The target was the ribonuclease P protein component from Oscillospiraceae.

Target sequence: MLFTTVLKDNKAFLRCYKKGRFCADSFVAAYFYPNGSPYNRLGITAGKKQGCAVTRNRIKRIVRAAYRLNEAEFPLGYDIVFVGRNDIGEKKTQDIERFIKKRLIKEMNKPVPNNNRSGRAKRK

Starting nanobody, numbered sequentially along the chain: EVQLVESGGGLVKPGGSLRLSCAASGFTVELYLMAWFRQAPGKEREFVSAINFLGVTNYADSVKGRFTISRDNAKNSLYLQMNSLRAEDTAVYYCAALKGVGSLTSPEEDYDYWGQGTLVTVSS

In silico complex, binder last:
């Protein structure tokens, strides 16, 4: 990977889950939060509901492959955590790529909304 | 058709407890960000608590340590356990659901589905 390192810090995972935005489909979700650096950090989780260790490792491999194939299209400076859910164990790399291309990258490129400020006066 | 139906509101003395329920139909709560909001008379609707598909929770500072959000995926329901109730907790409580894109801090305009509300009155 050219622009991405491995997310190793448990506090960074928790920060993504608590403070990050998410984009979710039926079989995968991604949480993302600005990290203040010019690089991305990639985390992948597959909980015990997803099956045995072999199954969970396959899930991580297909998600990592889908990310790598599309790395150049991601905005930079994010911690990104993918979470396998539901029937992801029956999915292929191409299914994850479709989620990345059609949903995740588009949502990551949207302007960050004002936090809990919906009642403020609008400008324009 | 998506519906959210709140129940469990009522009159309670200060220091008392109450448990709100939100029965969902037309969708699976497990796949959504679920939240409680409240609106006191004459005030704007405010965030109370949210729970995401991973079971990670967020609470408004005013309710931390007193309120607990939870859900039961088998019953397709969301709950709010309210302890140590105060007069300022008097409000109409709304259940809300957010499809696909958001965060645990999403403002009310990001939520796609809303219940009709249930009234909680805290009074001596």
């Amino acid at each position: 990977m050219l622009f991405t390192t491995v997310l190793k810090d448990n506090k960074a995972f928790l920060r993504c889950y608590k403070k990050g935005r998410f984009c979710a489909d039926s079989f995968v979700a991604a949480y993302f939060y600005p990290n203040g650096s010019p690089y991305n950090r990639l985390g992948i989780t597959a909980g015990k509901k997803q099956g045995c260790a072999v199954t969970r490792n396959r899930i991580k491999r297909i998600v990592r492959a889908a990310y790598r194939l599309n790395e150049a299209e991601f905005p930079l400076g994010y911690d990104i955590v993918f979470v396998g859910r539901n029937d992801i164990g029956e999915k292929k790399t191409q299914d994850i790529e479709r989620f990345i291309k059609k949903r995740l990258i588009k949502e990551m490129n949207k302007p960050v909304p004002n936090n809990n400020r919906s009642g403020r006066a609008k400008r324009k | 058709e998506v519906q959210l139906v709140e129940s469990g509101g009522g009159l309670v003395k200060p220091g008392g407890s109450l448990r709100l329920s939100c029965a969902a139909s037309g969708f699976t709560v497990e796949l959504y960000l679920m939240a409680w909001f409240r609106q006191a008379p004459g005030k704007e609707r405010e965030f109370v608590s949210a729970i995401n598909f991973l079971g990670v929770t967020n609470y408004a500072d005013s309710v931390k340590g007193r309120f607990t959000i939870s859900r039961d995926n088998a019953k397709n329901s969301l709950y709010l356990q309210m302890n140590s109730l105060r007069a300022e907790d008097t409000a109409v409580y709304y259940c809300a659901a957010l499809k696909g894109v958001g965060s645990l801090t999403s403002p009310e305009e990001d939520y796609d589905y809303w219940g009709q509300g249930t009234l909680v009155t805290v009074s001596s």

All structures and changes in binding described here were predicted by computation, and none was measured at the bench.

## Step 1: S103G

The mutation S103G, in the binder's CDR3 loop, was predicted to destabilize the complex relative to the starting design. Ser103 had rested against target Arg21, and with glycine there the model could not place the binder reliably. Glycine removes the side chain and frees the backbone, so either a lost contact or a looser loop may have been responsible. Serine was retained.

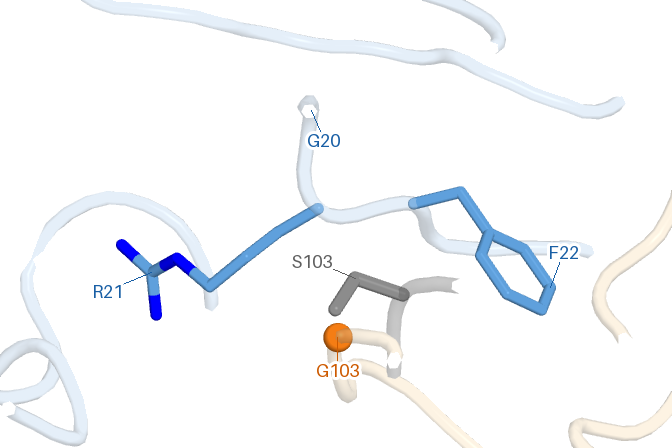
S103G beside target Gly20, Arg21 and Phe22, with the old side chain in gray, the new residue in orange and the target's residues in blue. In every panel, a dashed line is a polar contact in that particular model; the description keeps to bonds found in a majority of the models.

## Step 2: V56I

In CDR2, V56I scored above the starting design. Like the valine before it, Ile56 lay against target Tyr17 and Lys18, but the binder shifted its position and its Leu98 gained a contact with target Phe22. Isoleucine adds a carbon while keeping valine's branched, nonpolar character, which may have improved the fit locally or through the shift. This variant became the best design so far.

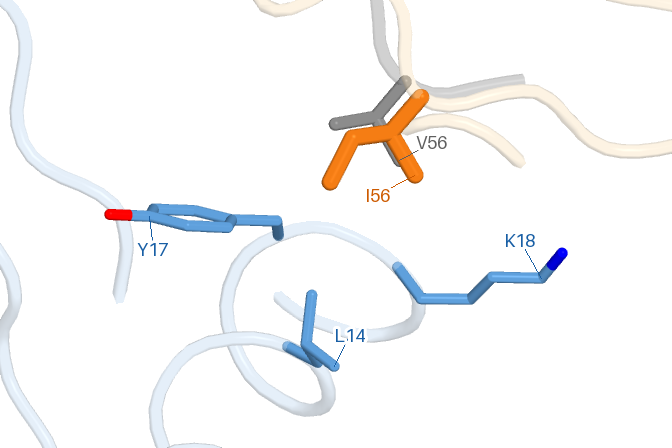
V56I with target Leu14, Tyr17 and Lys18.

## Step 3: L104G

The CDR3 mutation L104G came out far behind the best design so far in the prediction. Leu104 had leaned on target Lys18, whereas the glycine variant had no dependable binding geometry. Although lysine is charged at its tip, its hydrocarbon stem offers a surface for nonpolar packing. Glycine probably gave up that packing and made the loop more flexible, and the mutation was dropped.

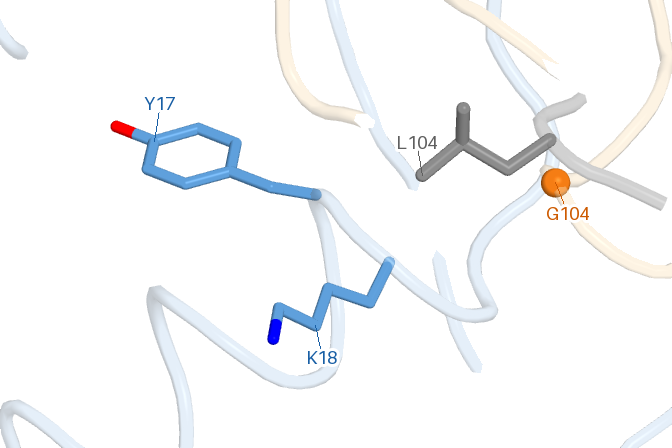
L104G near target Tyr17 and Lys18.

## Step 4: F53T

F53T, in CDR2, was computed to be unfavorable. In the best design so far, Phe53 lay against target Ala29, Tyr31 and Arg85. The variant's placement was uncertain, but a small, polar threonine would be unlikely to cover the surface reached by an aromatic ring. Phenylalanine stayed.

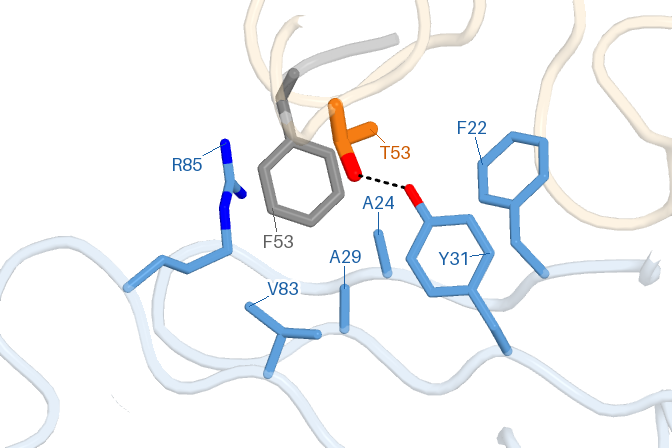
F53T among target Phe22, Ala24, Ala29, Tyr31, Val83 and Arg85.

## Step 5: G102W

Introducing G102W into CDR3 was predicted to be severely damaging. The backbone of Gly102 had been hydrogen-bonded to the backbone of Phe22, in a strand of the target. Such pairing brings the chains close together and may have left no room for tryptophan, although no reliable structure emerged to show a clash. Glycine was kept.

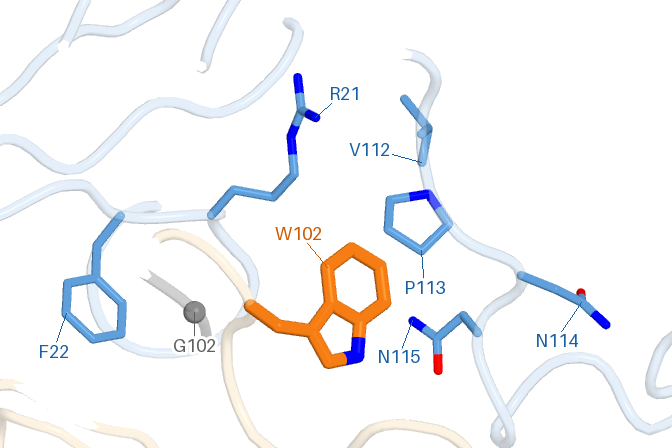
G102W with target Arg21, Phe22 and the stretch from Val112 to Asn115.

## Step 6: F53L

The CDR2 variant F53L scored below the best design so far and was set aside. Whether leucine could preserve the contacts of Phe53 with target Ala29, Tyr31 and Arg85 was unclear, because the complex was not modelled with confidence. Taken with F53T, the result suggested that hydrophobicity alone was insufficient and that the ring's size or flat shape mattered.

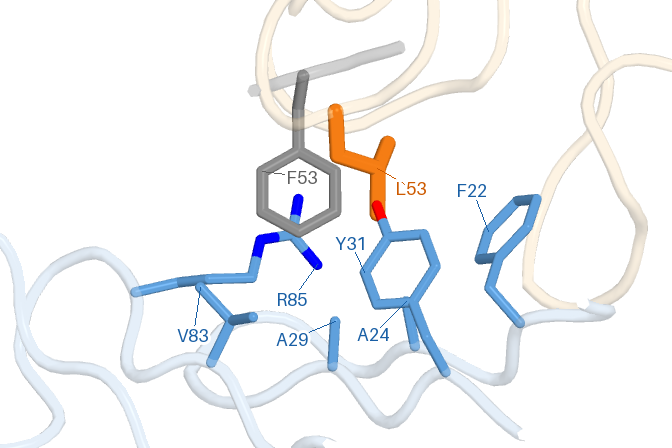
F53L among target Phe22, Ala24, Ala29, Tyr31, Val83 and Arg85.

## Step 7: V101M

V101M, in CDR3, was predicted to destabilize the complex. Val101 had sat against target Cys23 and Glu107, while the methionine variant gave no trustworthy arrangement to inspect. A longer nonpolar side chain may have been a poor match for this partly charged site. The mutation was not carried forward.

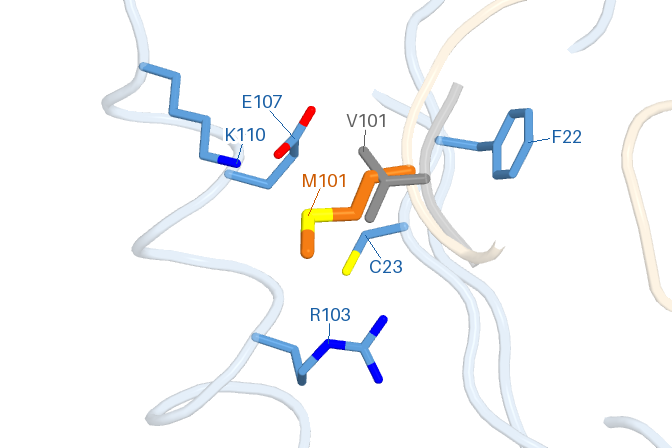
V101M near target Cys23, Arg103, Glu107 and Lys110.

## Step 8: V101S

At the same position, V101S was predicted to be advantageous. Serine gave up valine's contact with target Cys23, but it remained against Glu107 and formed hydrogen bonds to both Arg103 and Glu107 of the target. A hydroxyl group can donate and accept hydrogen bonds, which plausibly suited these charged helix residues better than valine or methionine did. The best design so far now carried V56I and V101S.

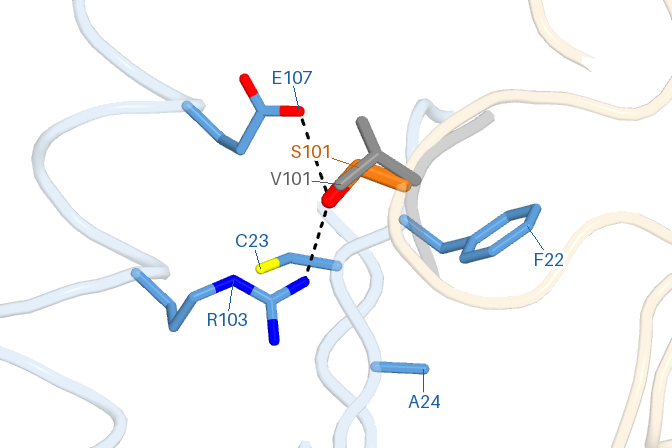
V101S near target Cys23, Arg103 and Glu107.

## Step 9: S103Q

With S103Q in CDR3, the binder scored far below the best design so far. Its Ser103 had touched target Arg21, and the glutamine variant could not be positioned with any certainty. Since both removing and lengthening the side chain were unfavorable, this position appeared to suit a small residue less flexible than glycine. Serine again remained.

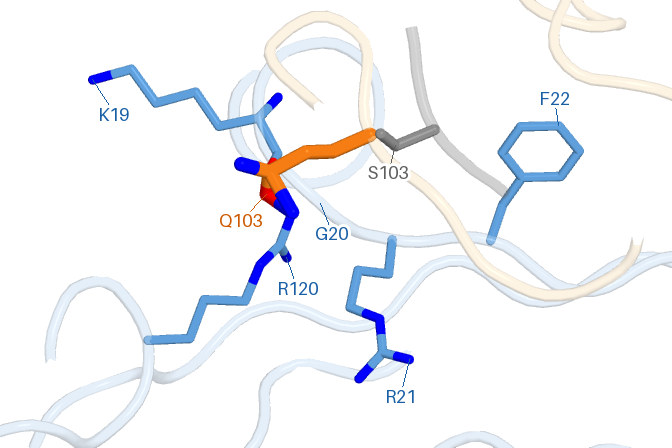
S103Q with target Lys19, Gly20, Arg21, Phe22 and Arg120.

## Step 10: E30D

The CDR1 mutation E30D was predicted to be tolerated, with essentially no change. Glu30 had formed a salt bridge with target Lys49, whereas the shorter aspartate made no persistent contact. Binder Thr57 also lost its backbone hydrogen bond to target Lys18. The neutral outcome suggested that these interactions contributed little, as is often true of exposed salt bridges. Glu30 was retained.

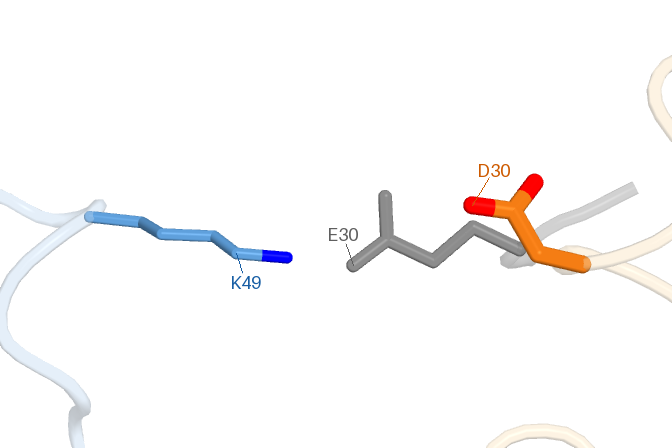
E30D beside target Lys49.

## Step 11: G102V

G102V, in CDR3, was computed to be strongly unfavorable and was discarded. Where Gly102 had paired with the backbone of target Phe22, valine left the binding mode unresolved. Valine is much smaller than tryptophan, so the result implied that even modest bulk was hard to accommodate beside this strand.

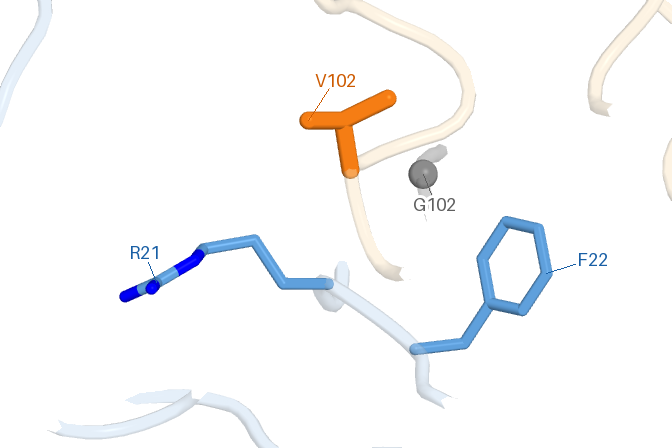
G102V beside target Arg21 and Phe22.

## Step 12: E109Y

Farther along CDR3, E109Y came out about level with the best design so far in the prediction. Glu109 had no lasting contact with the target, and tyrosine only grazed Ser118, Arg120 and Lys122 near the target's C terminus. Such glancing contacts probably buried too little of the ring to matter. The mutation was not adopted.

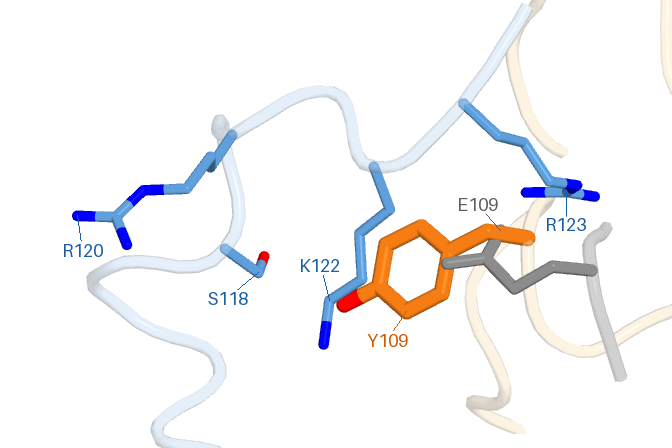
E109Y with target Ser118, Arg120, Lys122 and Arg123.

## Step 13: G102E

The CDR3 mutation G102E was predicted to destabilize the complex greatly. No convincing bound structure replaced the one in which Gly102 hydrogen-bonded to target Phe22. Aromatic, branched and acidic replacements had now fared alike, pointing to a need for glycine itself, either for its small size or for the backbone angles it can adopt. Gly102 stayed.

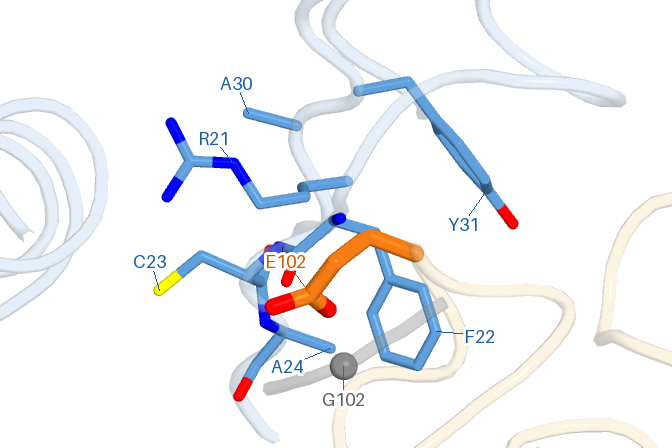
G102E, superimposed on the earlier design's pose, with target Arg21 to Ala24, Ala30 and Tyr31.

## Step 14: L104E

L104E, in CDR3, scored below the best design so far. Glutamate still lay against target Lys18, as leucine had, but no salt bridge appeared, and binder Thr57 lost its backbone hydrogen bond to that lysine. The same bond had disappeared without penalty in step 10, so the loss of leucine's nonpolar surface was the likelier cause. An opposite charge beside the lysine did not compensate, and leucine was kept.

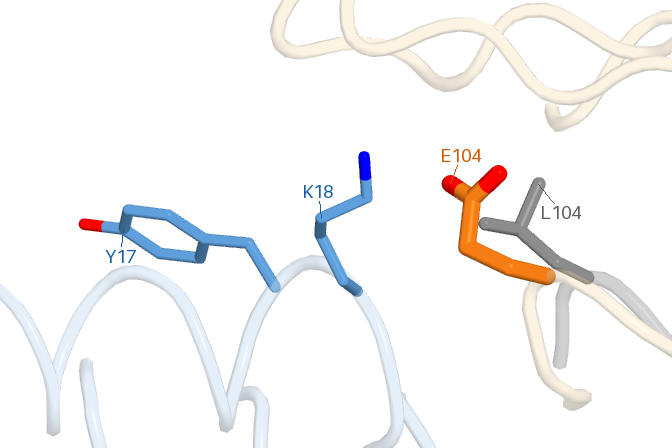
L104E near target Tyr17 and Lys18.

## Step 15: T57A, S101K and L104I

Together, T57A in CDR2 and S101K and L104I in CDR3 came out behind in the prediction. Ala57 lacked threonine's backbone hydrogen bond to target Lys18, and Ile104 only brushed that lysine. Lys101 still touched target Glu107, but it lost serine's hydrogen bonds and brought a positive charge close to target Lys110. Meanwhile, binder Gly100 gained a backbone hydrogen bond to target Arg103.

Repulsion, lost hydrogen bonds and looser packing could all have contributed, but their effects could not be separated. None of the three mutations was kept.

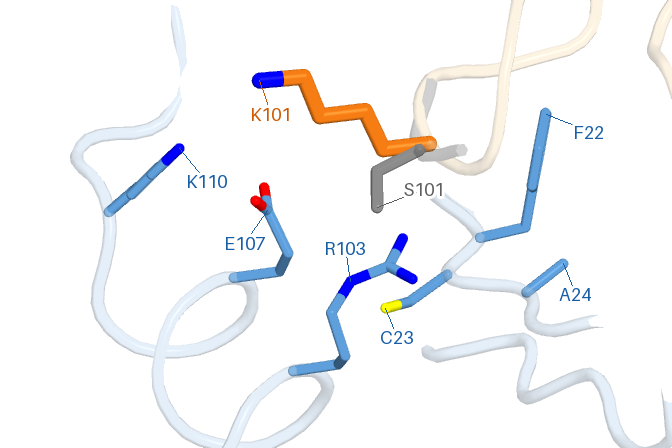
S101K near target Cys23, Arg103, Glu107 and Lys110.

## Step 16: L31N

In CDR1, L31N was predicted to stabilize the complex. Binder Leu31 had rested on target Arg85 and formed a backbone hydrogen bond to it. Asparagine preserved that bond and exchanged the packing for hydrogen bonds to target Arg85 and Asn86. Its amide group was presumably a better partner for this polar loop than a hydrocarbon side chain. L31N joined V56I and V101S in the best design so far.

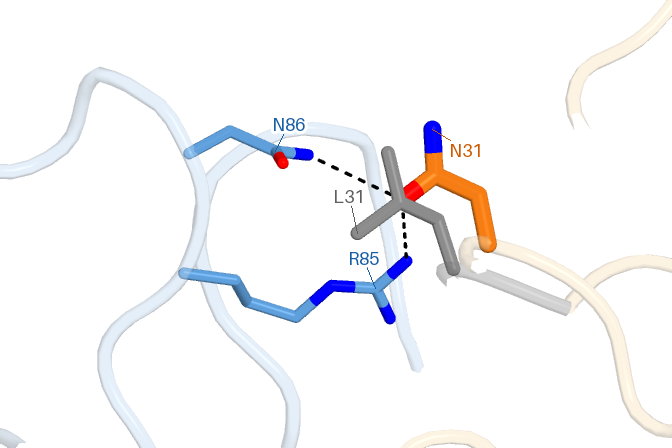
L31N beside target Arg85 and Asn86.

## Step 17: N52L, L54I and T105D

The combination of N52L and L54I in CDR2 with T105D in CDR3 was computed to be favorable. Asn52 had hydrogen-bonded to the backbone of target Tyr17, whereas Leu52 nestled among target Tyr17, Phe22 and Tyr31. Leu54 had touched both tyrosines, and Ile54 kept only Tyr17. Neither threonine nor aspartate at position 105 made a sustained contact.

Nonpolar packing by Leu52 against the aromatic cluster was a plausible source of the gain, but no variant tested it alone. All three mutations were carried forward.

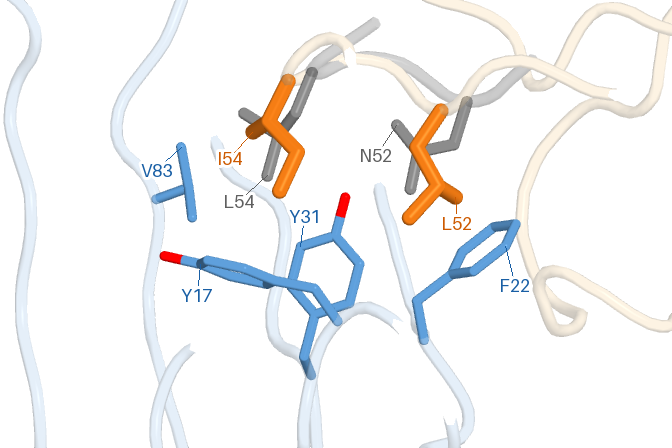
N52L and L54I with target Tyr17, Phe22, Tyr31 and Val83.

## The resulting design

The best design overall carried L31N, N52L, L54I, V56I, V101S and T105D. It scored far above the starting nanobody, and its interface was predicted with moderate confidence.

Final sequence: EVQLVESGGGLVKPGGSLRLSCAASGFTVENYLMAWFRQAPGKEREFVSAILFIGITNYADSVKGRFTISRDNAKNSLYLQMNSLRAEDTAVYYCAALKGSGSLDSPEEDYDYWGQGTLVTVSS

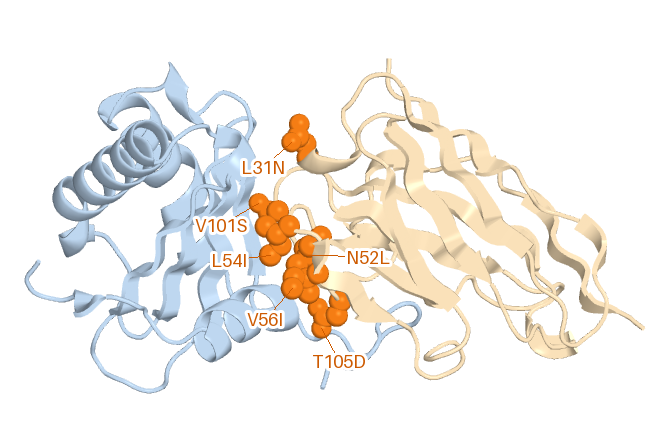
The whole final complex, with the target in pale blue, the binder in pale orange and the side chains that differ from the start as orange spheres.

## What this target wants from a binder

The predictions favored nonpolar packing around target Tyr17, Phe22 and Tyr31. The binder supplied it through an aromatic ring at position 53 and aliphatic side chains at 33, 52, 54, 56 and 98. Isoleucine was preferred to valine at 56, while Leu52 and Ile54 were supported only as part of a combination.

In CDR3, they favored small residues along the target strand, with Gly100 and Gly102 pairing with the backbone of target Ala24 and Phe22, and serine at binder position 103. Leucine was the best residue tried at 104, although its contact with target Lys18 was not evident in the final model. Where the target was polar, compact hydrogen-bonding side chains came out ahead: Ser101 facing target Arg103 and Glu107, and Asn31 facing target Arg85 and Asn86.

The mutations tried at binder positions 30 and 109 made little predicted difference. Those to avoid, according to the predictions, were replacing Gly102, changing the size of Ser103, removing the ring of Phe53, putting glycine or glutamate at 104, and placing a long side chain at 101.